A tyrosine on a β-strand of Pcc1, an archaeal protein annotated as a transcription factor, lies in the middle of the site considered here, with a glutamate on either side and several lysines nearby. The binder is an antibody Fv. All structures are modelled, so every effect on binding is a prediction rather than a measurement.

Target: MSQNNSFSIKSIIELQFKTSQIRDISYNSFLPEFTKLQTKRSEVYMEKKDDSTIVFKIKSNDITAFRASINEIISFGKVIDNTLRIVDNS

Starting design: VH: QVQLVESGGGLVQPGGSLRLSCAASGFTSVGGYRSWVRQAPGKGLEWVSAISYSGSSIYYADSVKGRFTISRDNSKNTLYLQMNSLRAEDTAVYYCARDIYDEVDPTGLDVWGQGTLVTVSS VL: QSALTQPASVSGSPGQSITISCTGTSSDVGSYKYISWYQQHPGKAPKLMIYGVSTRPSGVSNRFSGSKSGNTASLTISGLQAGDEADYYCSSTDEDSAVTVFGTGTKVEIK

Folding the sequences together gives this model.
């Protein structure tokens, strides 16, 4: 476990979507997975922004906690991307 | 059009217990802290407790430590305050509230419920 | 926990500007980095007027402005109107824990 650190990592990730409908579907798909982004060492906040954006706001106590949160967001982004490709090919 | 609605207030004797609930709806966001704030009749606002989304960070005002327990059920979007060993000075309207974020920092309370009255009296 | 000190009341005439001060007396919570201000009419829940020292939430009139100098935060209400009569509270929020300390409250009166 990390001790109280001399630094924290603060990051903001914006996902831009082509339409507000795709953004809303993606946001609702993120909700069940959202708990996986949270740890004792990492707090994550997610919100809808504007018509077409999802914003993640992340405060992590160390780089390992930060990487874990980022990896979860990337993994879910891949699921969304695969789903969108299936819709486009139909 | 986030809404917070408290419930569970009422009249209780000193030494008694009460559990408050706060239901949330209309969110365009998820995560972040939730807080309880109270206001005794004719008095000012007093922060009571806050809890992080995961529940891993929990904080209490000194006046309630050891007697009150905050918790949340994220699957129901509900915040709780278990109040034990109640005293006359705990008489207040109890509000739940949501933090607003400036970048990644919680910086104030932007959504408040209407409050629920707790009266501790013999 | 220590409260932030505010004047008990401040008064002004319609159209004038008033300023409410908010000064720390002691604190085990973080700094005065994040100050917020709340307006409360009788029988109503508080309403956030300013957060992050000087940021107005959507829907709050630009007549309300916040600032901070040293260990004192200030709320200024310009163009004072009858609807501004209310109690006003400052608060300090710790950026890591969300632990919050409220001020003692100020009644604003229109004369």
């Amino acid at each position: 476990m990390s001790q109280n650190n001399s630094f924290s990592i603060k990051s903001i990730i914006e996902l831009q979507f082509k339409t507000s409908q795709i953004r809303d579907i993606s946001y609702n798909s993120f909700l069940p997975e959202f708990t996986k982004l949270q740890t004792k060492r990492s707090e994550v906040y997610m919100e809808k922004k504007d018509d077409s954006t999802i914003v993640f706001k992340i405060k992590s106590n160390d780089i390992t906690a930060f990487r874990a949160s980022i990896n979860e967001i990337i993994s879910f982004g891949k699921v969304i991307d695969n789903t969108l490709r299936i819709v486009d090919n139909s | 059009q986030v809404q917070l609605v408290e419930s569970g207030g009422g009249l209780v004797q000193p030494g008694g217990s009460l559990r408050l609930s706060c239901a949330a709806s209309g969110f365009t966001s998820v995560g972040g802290y939730r807080s309880w704030v109270r206001q005794a009749p004719g008095k000012g606002l007093e922060w009571v407790s806050a809890i992080s989304y995961s529940g891993s960070s929990i904080y209490y005002a000194d006046s309630v430590k050891g007697r009150f327990t905050i918790s949340r059920d994220n699957s129901k979007n509900t915040l709780y305050l278990q109040m034990n060993s109640l005293r006359a000075e705990d008489t207040a309207v109890y509000y739940c509230a949501r933090d607003i974020y400036d970048e990644v920092d919680p910086t104030g309370l932007d959504v408040w419920g209407q409050g629920t009255l707790v009266t501790v009296s013999s | 926990q220590s409260a932030l000190t505010q004047p008990a009341s401040v008064s002004g005439s319609p159209g004038q500007s008033i300023t409410i001060s908010c000064t720390g007396t002691s604190s085990d919570v973080g700094s005065y980095k994040y100050i917020s201000w709340y307006q409360q009419h009788p029988g109503k829940a508080p309403k956030l007027m300013i957060y992050g020292v000087s940021t107005r939430p959507s829907g709050v009139s630009n007549r309300f402005s916040g600032s901070k100098s040293g260990n004192t935060a200030s709320l200024t209400i310009s163009g004072l109107q009858a609807g501004d009569e209310a109690d006003y509270y400052c608060s300090s929020t710790d950026e890591d824990s969300a632990v919050t300390v409220f001020g003692t409250g100020t009644k604003v009166e229109i004369k």

Heavy- and light-chain residues carry the prefixes H: and L:, and target residues carry none. Numbering is sequential along each chain. Each round modifies the working design, the best so far, and is compared with it.

## Round 1: H:G31N

H:G31, in CDR-H1, only grazes F34, V44 and Y45. The predicted result of H:G31N is a large loss of binding. No reliable pose emerges, suggesting that this spot lacks room for a side chain or needs glycine's backbone freedom.

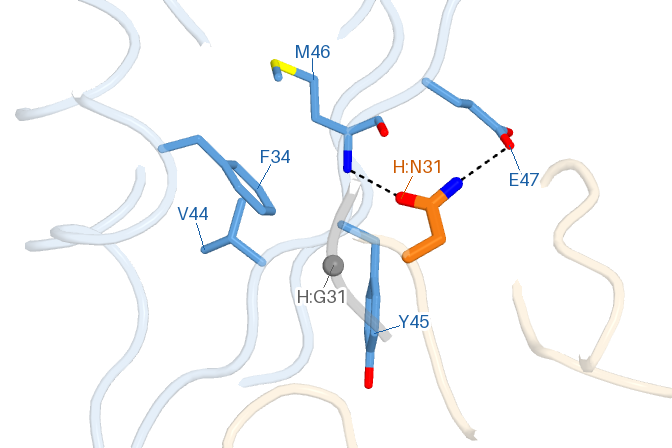
H:G31N near F34, V44 and Y45, with the old side chain gray, the new one orange and target residues blue. Only one of the repeated predictions is pictured each time, with dashes for its possible hydrogen bonds; only those that persist from model to model count as bonds in the text.

## Round 2: H:S52G+H:S54L

In CDR-H2, H:S52 hydrogen-bonds to E43, while H:S54 brushes Q38, T39 and E43. Following these substitutions, the target is expected to be bound less well. H:L54 rests against T39, and H:Y33 and H:S57 engage E43, but H:G52 makes no lasting contact. Losing its hydrogen bond may be the cost, though the leucine could also contribute.

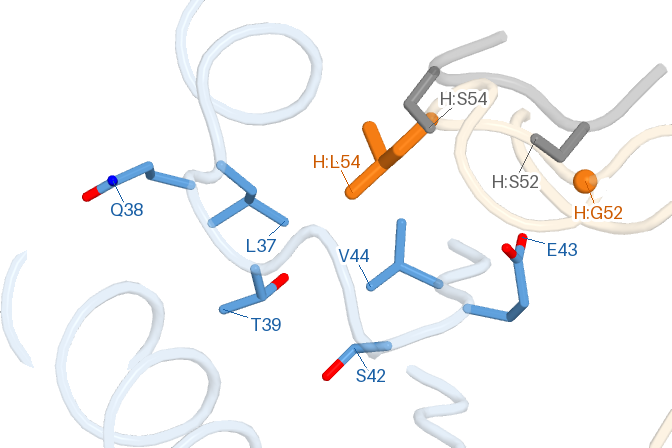
H:S52G+H:S54L near Q38, T39 and E43.

## Round 3: H:Y53V

H:Y53 packs against F34 and Q38. Benchmarked against the working design, H:Y53V ranks far lower for predicted binding. Its placement is uncertain; valine is probably too short to replace the ring's contact with F34.

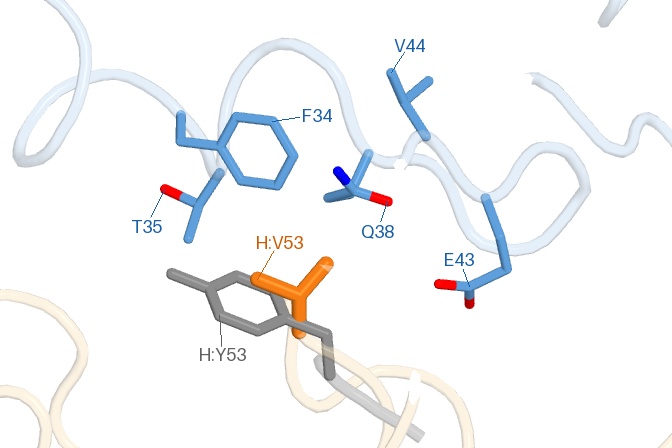
H:Y53V near F34 and Q38.

## Round 4: H:S29T+H:G32N

H:S29 hydrogen-bonds to Y45 and lies against Y45 and E47, while H:G32 skims V44 and Y45. This variant is modelled as a worse binder, with no dependable pose. Both substitutions add bulk beside Y45, and either might crowd the loop.

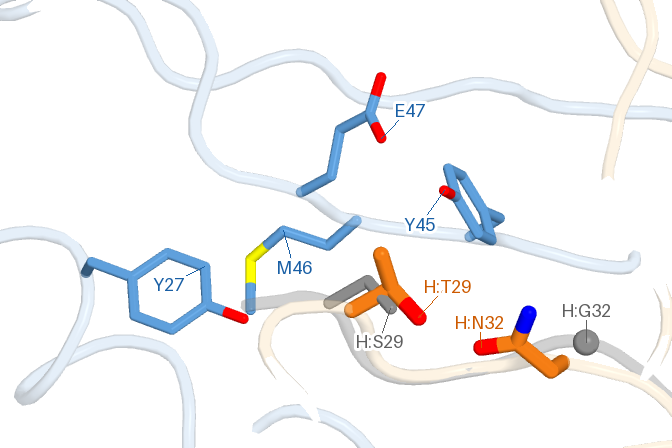
H:S29T+H:G32N near Y45 and E47.

## Round 5: H:S57N+H:E103G

H:S57 has no stable contact, and H:E103, in CDR-H3, packs against I12. Against the working design, this pair likely wins on predicted binding, and both substitutions are kept. H:N57 just reaches E43, and the backbone of H:G103 hydrogen-bonds to K57. Removing the side chain may let the loop settle closer, although the two effects cannot be separated.

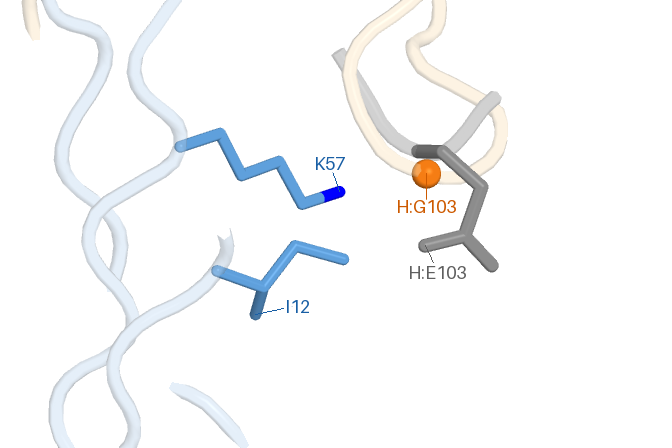
H:E103G near I12 and K57.

## Round 6: H:G31I

H:G31I puts a branched hydrocarbon where glycine lightly touches F34, V44 and Y45. The computed verdict is strongly destabilizing for binding, and no convincing pose is found. Polar and nonpolar replacements now fare alike, which points to space or backbone shape.

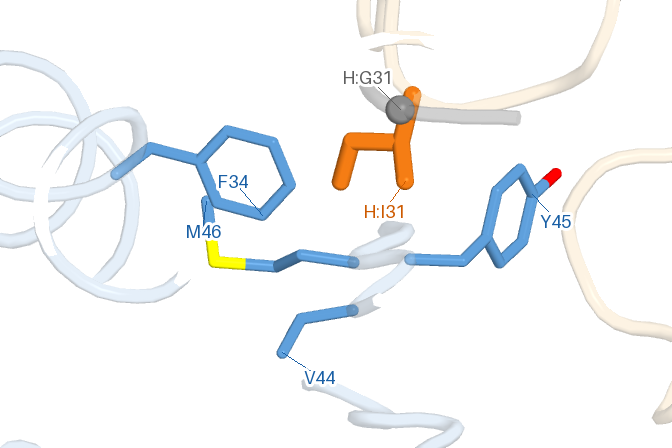
H:G31I laid onto the earlier design's pose, near F34, V44 and Y45.

## Round 7: H:Y101L+H:V104T

H:Y101 rests on Y45, and H:V104 on K10, K57 and K59. The predicted result is a gain in binding, so both substitutions join the working design. H:L101 covers K57 as well as Y45, H:T104 retains all three lysines, and H:S54 gains a hydrogen bond to E43. Leucine may fit more snugly, and threonine may suit the polar surroundings, but neither is tested alone.

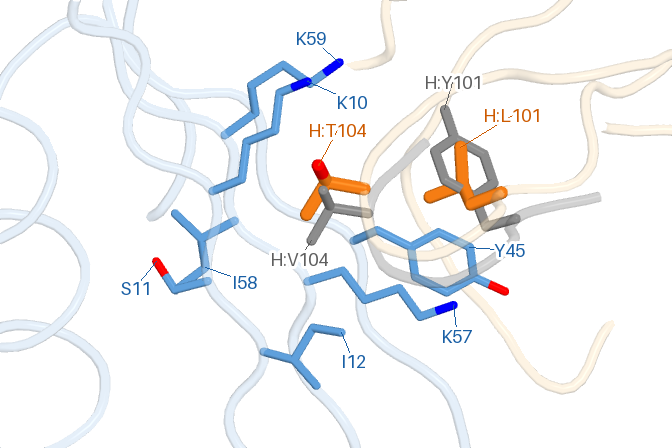
H:Y101L+H:V104T near K10, Y45, K57 and K59.

## Round 8: H:S52N

H:S52 donates a hydrogen bond to E43. Following H:S52N, the target is expected to be bound better, and the substitution is carried forward. Asparagine keeps the bond and also packs against E43, while H:S54 gives up its own bond there. A longer donor seems to suit this carboxylate, consistent with the loss in the variant carrying glycine here.

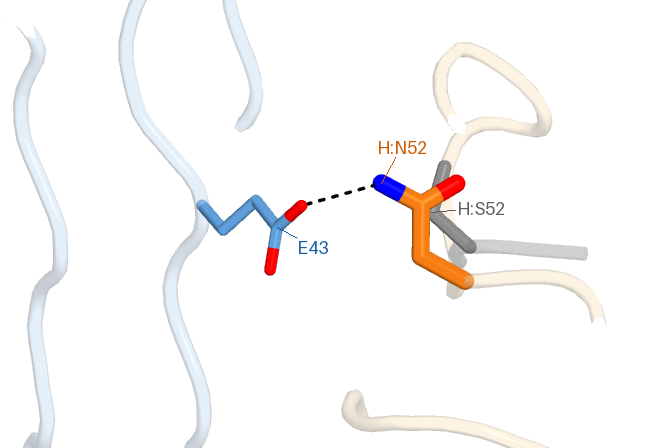
H:S52N beside E43.

## Round 9: H:V30W+H:Y53R

H:V30 nestles against L31, F34 and M46 and pairs with the M46 backbone; H:Y53 contacts F34 and Q38. This variant ranks far lower for predicted binding and cannot be placed reliably. Tryptophan may overfill the hydrophobic patch, and arginine, like valine earlier, lacks an aromatic ring for F34. Either could be responsible.

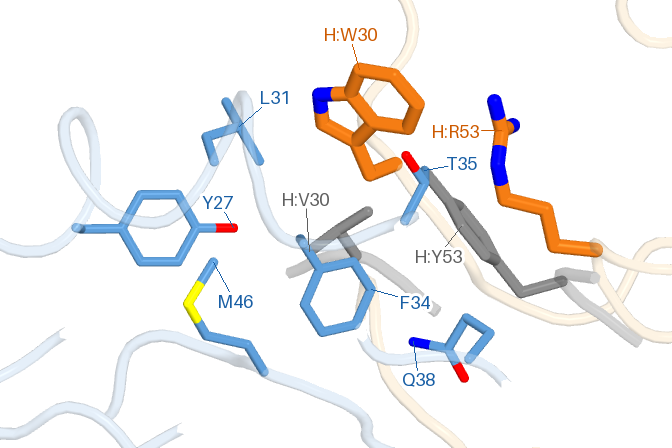
H:V30W+H:Y53R near L31, F34, Q38 and M46.

## Round 10: H:S56D

H:S56 makes no persistent contact in the working design. H:S56D is modelled as an equally good binder and is not adopted. The aspartate only brushes T39 and K40, apparently too loosely for the opposite charges to help.

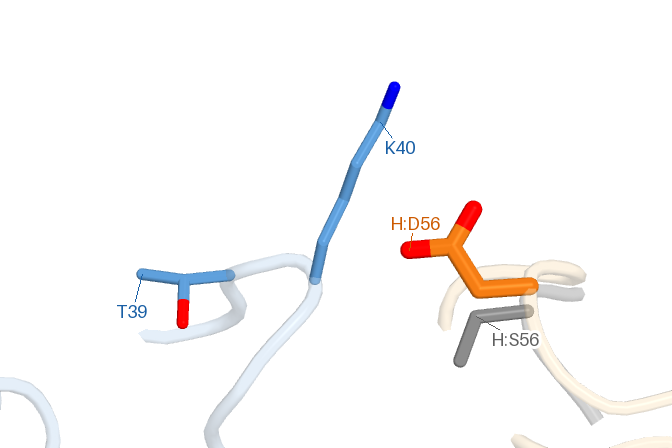
H:S56D near T39 and K40.

## Round 11: H:S56D+L:S97T

H:S56 is free of steady contacts, and L:S97, in CDR-L3, grazes Q3. This pair likely ties on predicted binding, leaving the working design unchanged. H:D56 again skims T39 and K40, and L:T97 grazes N4, so both appear peripheral. The salt bridge from H:D105 to K59 disappears without evident cost.

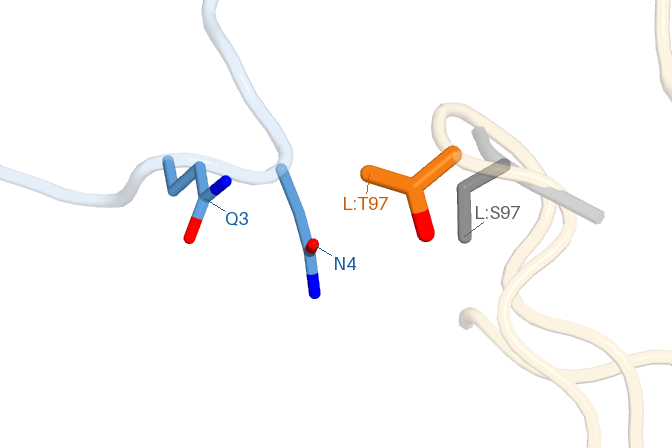
L:S97T near Q3 and N4.

## Round 12: H:S54T+L:D96N

H:S54 lies against Q38, and L:D96 forms a salt bridge with K10. The computed verdict is neutral for binding, and neither substitution is kept. H:T54 preserves the Q38 contact, while L:N96 only brushes N5, F7 and K59. L:E95 also loses its bridge to K10. Such ion pairs may contribute little because water competes for the charges.

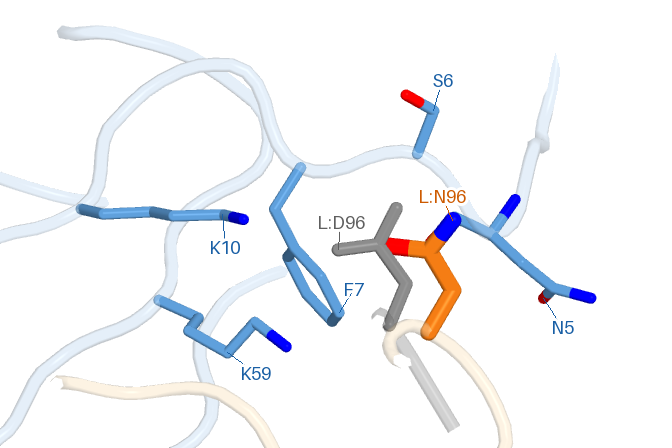
L:D96N near N5, F7, K10 and K59.

## Round 13: H:S56D+L:G30E

Neither H:S56 nor L:G30, in CDR-L1, holds a steady contact. The predicted result is parity with the working design, which stays. H:D56 remains at the fringe of T39 and K40, and L:E30 finds no partner, so the added charges presumably have little to act on.

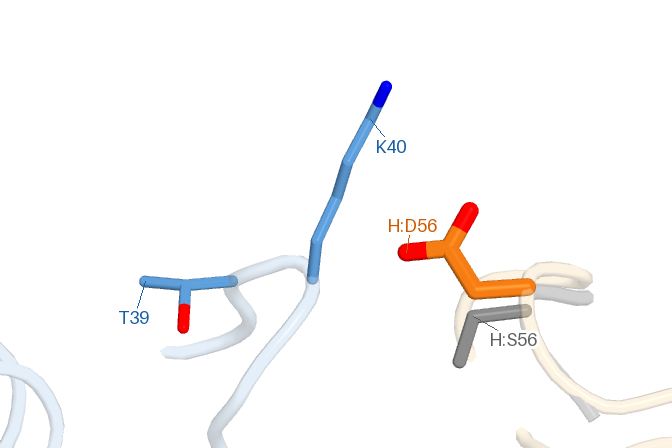
H:S56D near T39 and K40.

## Round 14: H:G31L

H:G31L places leucine at the glycine bordering F34, V44 and Y45. The target is expected to be bound far less well, and no trustworthy pose results. Unlike isoleucine, leucine is not β-branched, so the difficulty seems to lie in having a sizeable side chain at all.

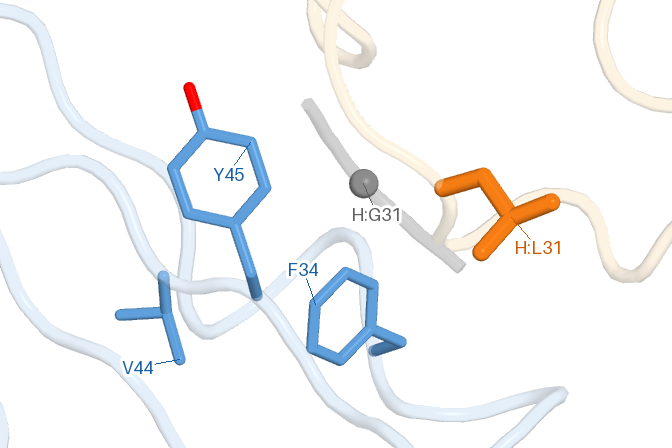
H:G31L near F34, V44 and Y45.

## Round 15: H:S29D+H:N57D

H:S29 packs against Y45 and E47, with a backbone hydrogen bond to Y27, and H:N57 by now hydrogen-bonds to E43. This variant ranks lower for predicted binding. H:D29 keeps the packing and hydrogen-bonds to Y45, but H:D57 puts a negative charge beside E43. H:D105 also loses its salt bridge to K59, and L:E95 its backbone hydrogen bond to that lysine. Repulsion from E43 is a plausible cause, though the change at position 29 may share the blame.

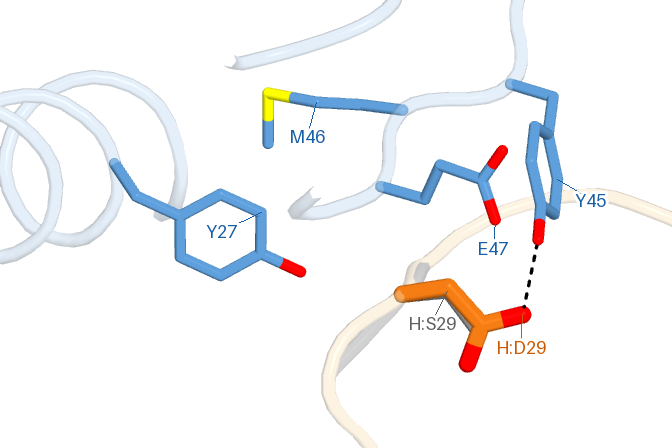
H:S29D near Y27, Y45 and E47.

## Round 16: H:G32P+H:P106S

H:G32 lightly touches Y45, and H:P106 lightly touches K59. This variant is modelled as a much worse binder, without a credible pose. Such faint contacts do not explain the loss; adding proline to one loop and removing it from another may distort either.

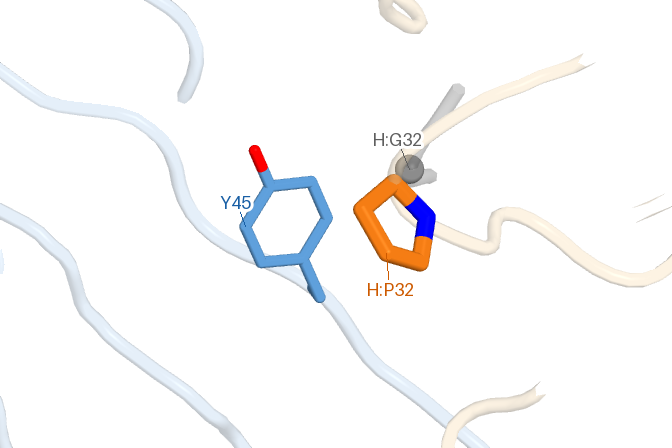
H:G32P beside Y45.

## What the target wants

The best design dates from round 8. It carries H:S52N+H:S57N+H:Y101L+H:G103's parent substitution H:E103G, together with H:V104T, and is predicted to bind far better than the start, with a confidently modelled interface.

Final design: VH: QVQLVESGGGLVQPGGSLRLSCAASGFTSVGGYRSWVRQAPGKGLEWVSAINYSGSNIYYADSVKGRFTISRDNSKNTLYLQMNSLRAEDTAVYYCARDILDGTDPTGLDVWGQGTLVTVSS VL: QSALTQPASVSGSPGQSITISCTGTSSDVGSYKYISWYQQHPGKAPKLMIYGVSTRPSGVSNRFSGSKSGNTASLTISGLQAGDEADYYCSSTDEDSAVTVFGTGTKVEIK

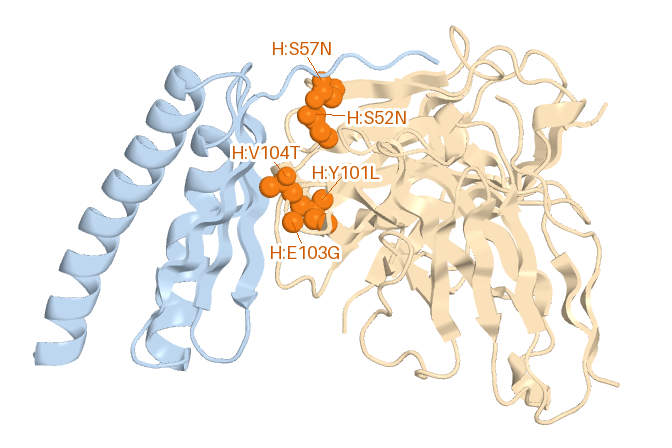
The final complex, with the target pale blue, the binder pale orange and the changed side chains as orange spheres.

The predictions favor a compact CDR-H1 along the target's strand: H:T28 and H:V30 pair with the backbone of K48 and M46, and the valine covers L31, F34 and M46. Glycine is preferred at H:31, and probably at H:32, although that position only changes in pairs. F34 appears to want an aromatic partner at H:53, and E43 neutral hydrogen-bond donors, supplied by H:Y33, H:N52 and H:N57.

In CDR-H3, the favored combination is leucine at H:101 over Y45 and K57, glycine at H:103 and threonine at H:104 among the lysines. Acidic H:D105, L:E95 and L:D96 complement K10 and K59, though individual bridges seem dispensable, and the changes tried at H:56, L:30 and L:97 offer no predicted gain. The models argue against bulk in CDR-H1, loss of the ring at H:53 and, more tentatively, negative charge beside E43.